# Editing a minibinder against a bacterial DUF1214 protein

An exposed protein strand poses a double chemical problem: its backbone needs hydrogen-bond partners in place of water, and the side chains around it need neighbours of matching shape and polarity. On this target, a bacterial DUF1214 domain-containing protein, such a strand lies beside a short helix and a proline-rich loop.

The target sequence: MIHFDAGALPPVEAFWSVTMYDAEGLQAPNELDRYALGDRDPPTYNADGSLDLHLGRKNPGPGREPNWLPAPDGPLGVTLRLYAPRPQVLDGRWTPPVVRKA

The starting minibinder, 82 residues long: GRRYMSIEWFFDADGRIELIRVTFYSETAGGLTALSVDLPDQDELLAFFRPLLEARSPAERRRTLKRLLKRRLGDAADNFPF

Predicted starting complex, target first:
């Protein structure tokens, strides 16, 4: 699970992405053939502009599937990448999200 | 040059964080330079970013980031083009 408050979306000039890896650093096959989610997909944002991404083995249901990044069994890695980050990333006006496996 | 950043969360089989790696990338005329900091948990990730919030100017924030990276990485941080 990743939650971004409306004012805490990754501040980028280009784009951001979240990628899922297994313990060997490889992409594991899944029912959606989905290995990353980012602002260009895009996911579905909440009405207040916040964003929830679901990181788990089980499909969270049809209404949440656009925001589901399937996880493998066992150890895994989640990578958030900021391409061309805006200055506020280094200015301390942005803090990274809390990430937990569902 | 262009700058990139990544944050990697590594989870064990029980779903607990084993490691968080923050990597800063900088493109220069000589190519891409990367510098990584390993942090043990989410609290330390937030603590890494907290002093940057307390800085009073962009110049102070940059100096603070250099100090934080130097403390954790030593001389490797000296070659990173901030």

All structures and binding effects here come from a prediction model, not from laboratory tests.

At the start, the backbones of binder residues M5, I7, W9 and F11, on the first strand, pair with target L82, L80, V78 and L76, respectively. Two binder helices meet the target between L90 and V98. Each candidate edits the working design, the best one so far, and is compared with it.

1. I7F has a clear predicted consequence for complex formation: a gain. Phenylalanine keeps the backbone bond to target L80 and the packing against target W94 and P96. It adds side-chain contact with target L80 and L82, while binder M5 gives up the latter. The ring probably fills this hydrophobic patch better than isoleucine, and it enters the working design.

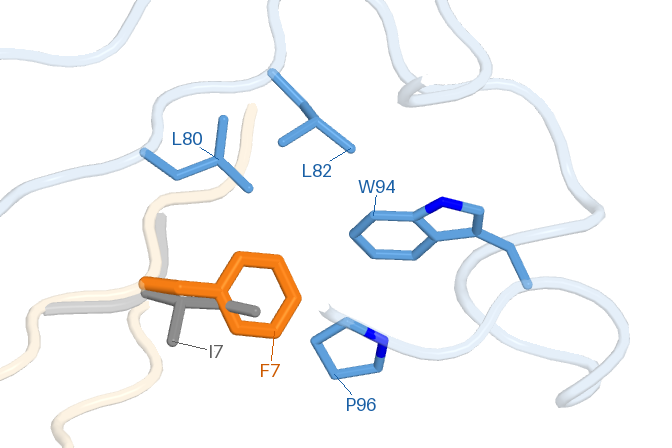
I7F with the old side chain in gray, the new one in orange, and target L80, L82, W94 and P96 in blue. Dashes in these pictures mark polar contacts in a single prediction; the discussion ignores those that don't recur across predictions.

2. I'd call R61S neutral for predicted binding. Arginine, on the second helix, rests against target L90 and D91. Serine stays against D91 and hydrogen-bonds to the L90 backbone, apparently an even trade. The working design keeps R61.

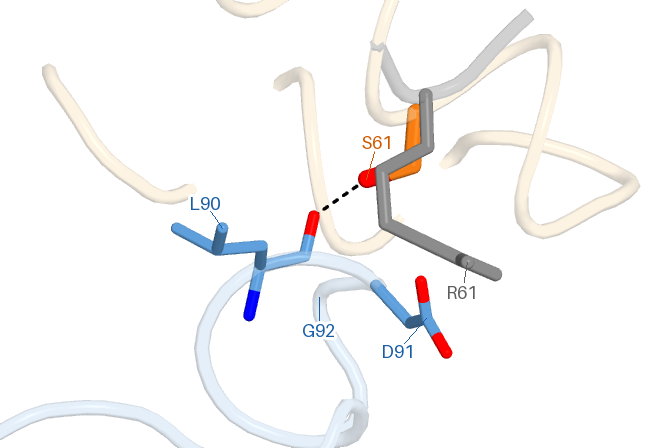
R61S near target L90, D91 and G92, with the old binder overlaid on the new pose.

3. According to the structural model, L45F decreases binding. Either side chain on this first-helix position meets target P96, but binder W9 now loses its packing with target P97, and binder Q42 its hydrogen bond to that proline. The bulkier ring may displace its neighbours, and L45 stays.

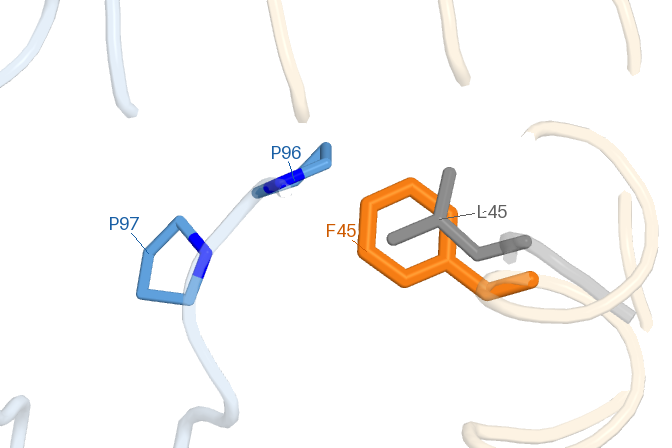
L45F beside target P96 and P97.

4. L46V brings a predicted gain in complex formation. Leucine, on the first helix, only grazes target T95 and P96, and valine grazes T95 alone. These faint contacts do not explain the improvement. V46 joins the working design.

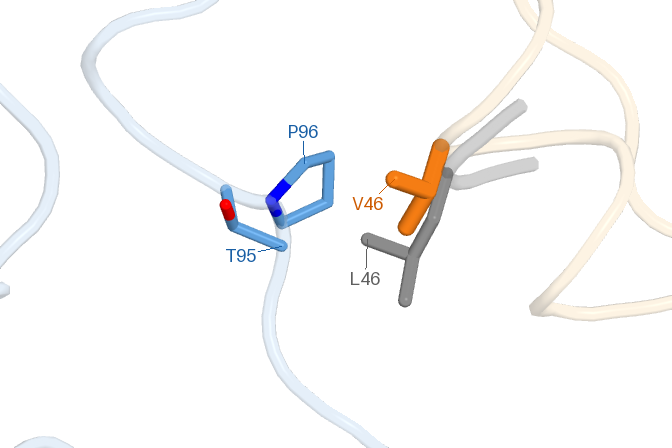
L46V with target T95 and P96.

5. I'd rate Y4T neutral for modelled binding. Threonine retains the first strand's contact with target Y83 and adds target R81, while binder M5 loses target P85. An aromatic ring seems dispensable here, but the edit is not kept.

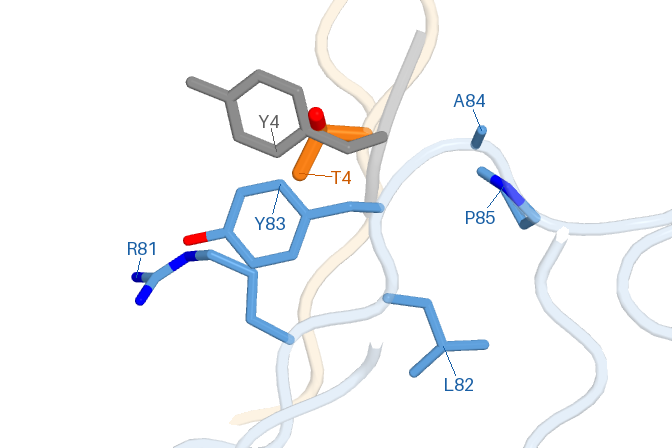
Y4T alongside target R81 through P85.

6. In the model, F7L, F24I and V46L together decrease binding sharply. Binder L7 no longer reaches target L82, and I24, on the second strand, only brushes target L90, where phenylalanine had packed. V46L reverses the earlier helix gain. Thinner hydrophobic packing is a plausible cause, though no single edit can be blamed, and all are dropped.

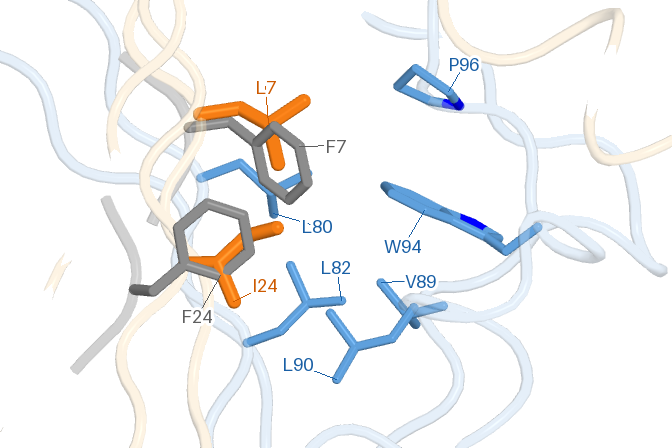
F7L and F24I among target L80, L82, V89, L90, W94 and P96.

7. Y4F, F7I and V46A produce a large predicted loss. Binder F4 still lies against target Y83, but I7 packs only with target P96, and A46 has no lasting target contact. Removing the ring at position 7 is a likely contributor, although this combination cannot establish that. The working design stands.

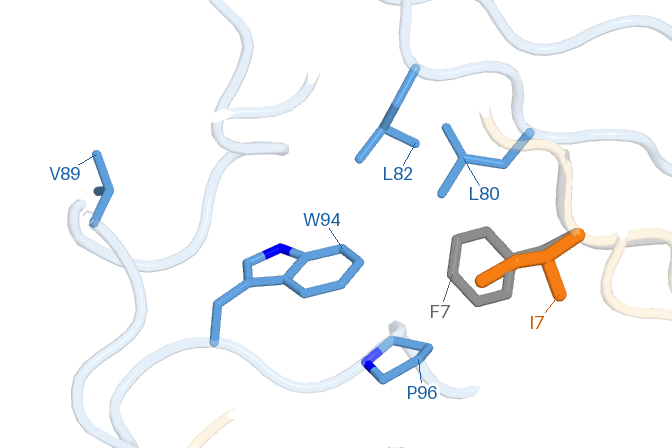
F7I facing target L80, L82, V89, W94 and P96.

8. I'd call L53A a draw for predicted binding. Shortening this first-helix side chain preserves contact with target G92 and gives up target R93, suggesting that the latter contributes little. L53 remains.

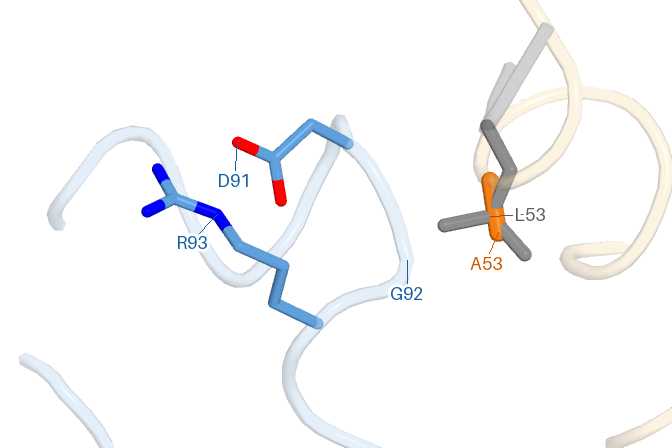
L53A near target D91, G92 and R93.

9. According to the model, F7I alone greatly decreases binding. The backbone bond survives, but the side chain loses target L80, L82 and W94. Binder M5 also shifts onto target L82 and away from target P85, V89 and L90. This isolates the value of F7, which stays, and suggests that its ring also helps position M5.

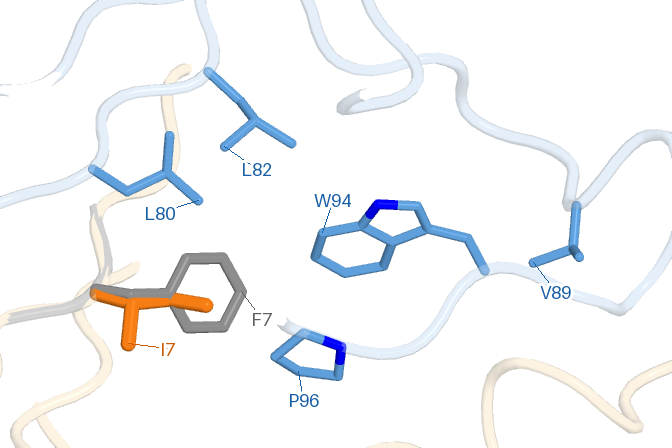
F7I with target L80, L82, V89, W94 and P96.

10. For R3L, the computed consequence is a loss. Arginine, in the loop before the first strand, makes a backbone hydrogen bond with target A84. Leucine merely skims target A84, P85 and L90, and binder M5 loses P85. Since the missing bond belongs to the backbone, the edit probably changes how the loop sits. R3 is retained.

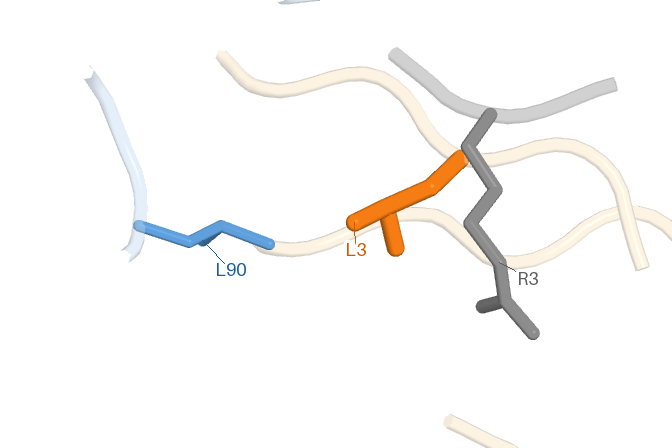
R3L beside target L90.

11. I'd call Y4E, F7I and L53A a losing combination for predicted binding. Binder E4 still meets target Y83, I7 packs with target W94 and P96 but neither leucine, and A53 releases target R93. Binder S6 gains contact with target R81. The loss is smaller than with F7I alone, for reasons the contacts leave unsettled. Nothing carries forward.

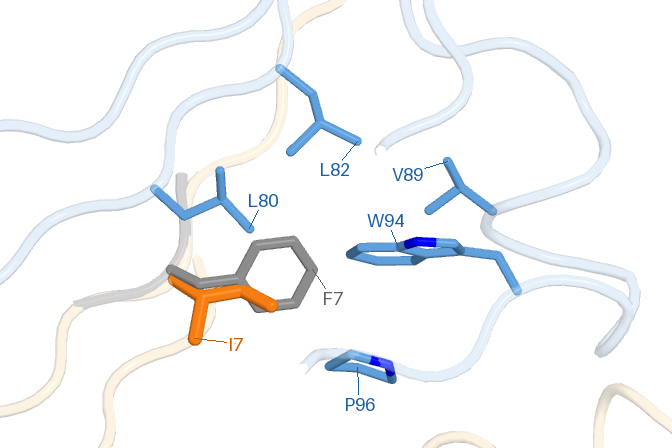
F7I amid target L80, L82, V89, W94 and P96.

12. The model has Y4W, F7W and L52F decreasing binding steeply. Binder W7 keeps the phenylalanine's partners and adds target V89. However, W4 leaves target Y83, first-helix F52 trades target L90 for G92, and binder R3 loses its backbone bond to target A84. The combined bulk may distort the fit, so tryptophan at position 7 cannot be judged separately. The set is discarded.

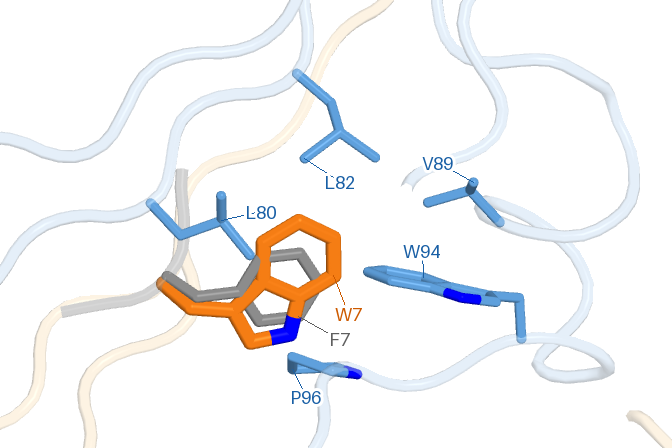
F7W against target L80, L82, V89, W94 and P96.

13. M5W means a predicted loss for complex formation. Tryptophan keeps the backbone bond to target L82 and contact with target P85, but loses V89 and L90 on the target's helix. Flexible methionine probably follows this surface better than a rigid ring, and it stays.

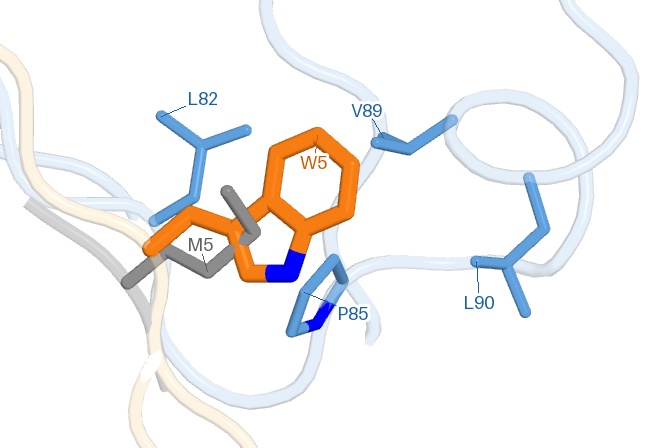
M5W with target L82, P85, V89 and L90.

14. I'd rate F10H neutral for expected binding. Both rings sit on the first strand and make only glancing contact with target L76 and G77, so the added polarity seems to have little to act on. F10 remains.

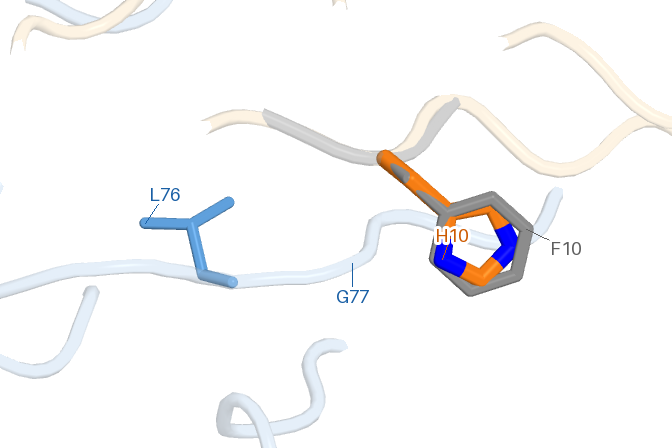
F10H next to target L76 and G77.

15. According to the model, L53V leaves binding essentially unaffected. Valine keeps target G92, loses target R93 and forms a backbone bond with target D91, which also gains a salt bridge to binder R61. New polar contacts need not pay off, perhaps because they replace bonds to water. The edit is not adopted.

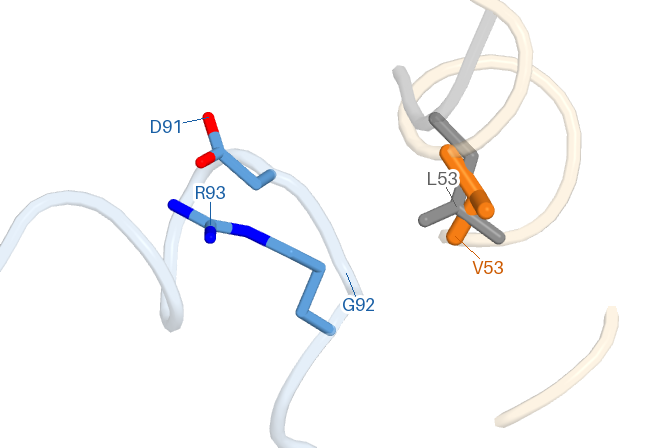
L53V beside target D91, G92 and R93.

16. S6E, E8S and F82L yield a predicted gain. On the first strand, E6 turns a marginal contact into packing with target T79 and R81, plus a salt bridge to R81. Binder S8 hydrogen-bonds to target T79, where glutamate had simply packed, and binder F7 exchanges side-chain contact with target L80 for V89. The binder's own residue 82 has no stable target contact before or after. Better polar pairing is the likely explanation, though no edit is isolated, and all three enter the working design.

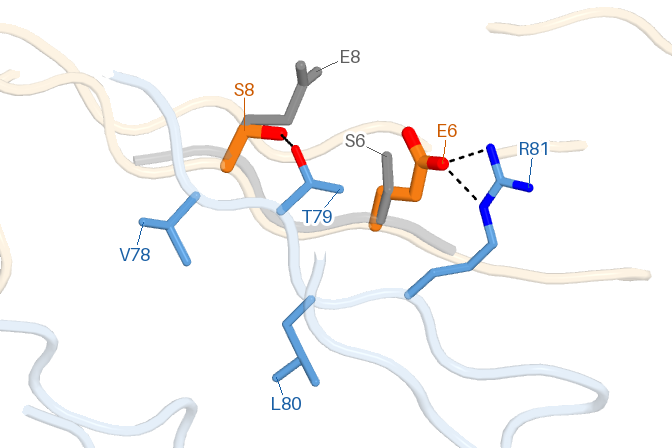
S6E and E8S across from target V78, T79, L80 and R81.

17. I'd call F7M a heavy loser for predicted binding. Methionine holds target W94 and P96 but loses target L82 and V89. Binder R3 also loses its bond to target A84, and binder M5 and L52 both leave target L90. Hydrophobicity alone appears insufficient without the ring's shape, and F7 stays.

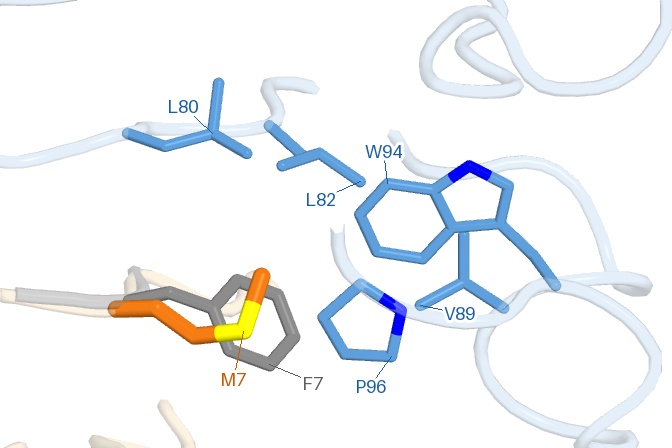
F7M among target L80, L82, V89, W94 and P96.

18. In the model, S8E, F10H and Q42E greatly decrease binding. Binder E8 loses the hydrogen bond to target T79, while H10 remains peripheral. On the first helix, Q42 donates hydrogen bonds to the backbone of target P96 and P97 and rests against target V98. Charged glutamate cannot donate them, and only brushes target V98 and V99. F10H was neutral earlier, so suspicion falls on the other two edits, but none is kept.

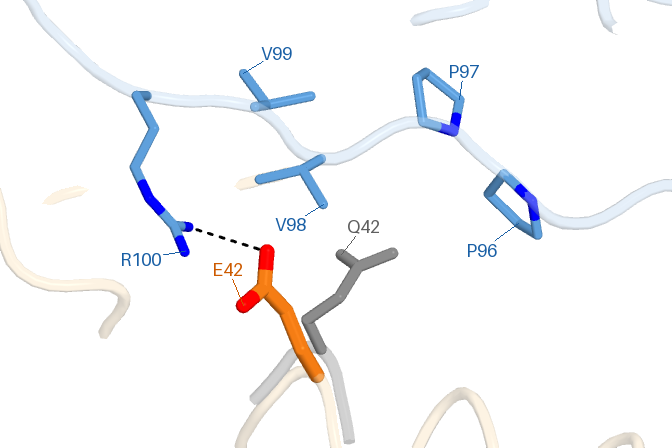
Q42E near target P96 through R100.

The best design overall is candidate 16, which carries S6E, I7F, E8S, L46V and F82L. It is predicted to bind far better than the start, with a confidently modelled interface.

Its sequence: GRRYMEFSWFFDADGRIELIRVTFYSETAGGLTALSVDLPDQDELVAFFRPLLEARSPAERRRTLKRLLKRRLGDAADNFPL

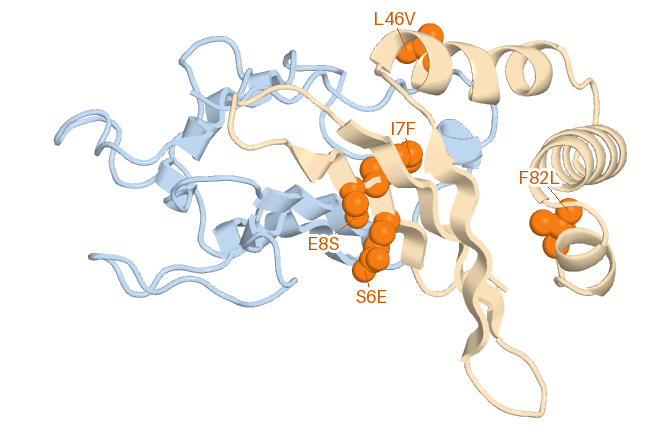
The whole final complex, with the target pale blue, the binder pale orange and side chains that differ from the start as orange spheres.

The predictions favor a binder strand that pairs with the target's backbone from L76 to L82, extended by binder R3's backbone bond to target A84. The clearest side-chain preference is phenylalanine at position 7, against target L82, V89, W94 and P96. Flexible methionine suits position 5, beside target V89 and L90. Binder W9 and F11 cover the other end of the site, though neither was varied.

For the polar contacts, the predictions favor glutamate at position 6 facing target R81, serine at 8 facing target T79, and a hydrogen-bond donor such as glutamine at 42, all on evidence from combined edits. On the first helix they prefer leucine to phenylalanine at 45 and valine to leucine at 46, while binder positions 4, 10, 53 and 61 tolerate the single edits tried. They argue against aliphatic side chains at 7, bulky rings at 5 or 45, leucine at 3 and, less certainly, an acid at 42.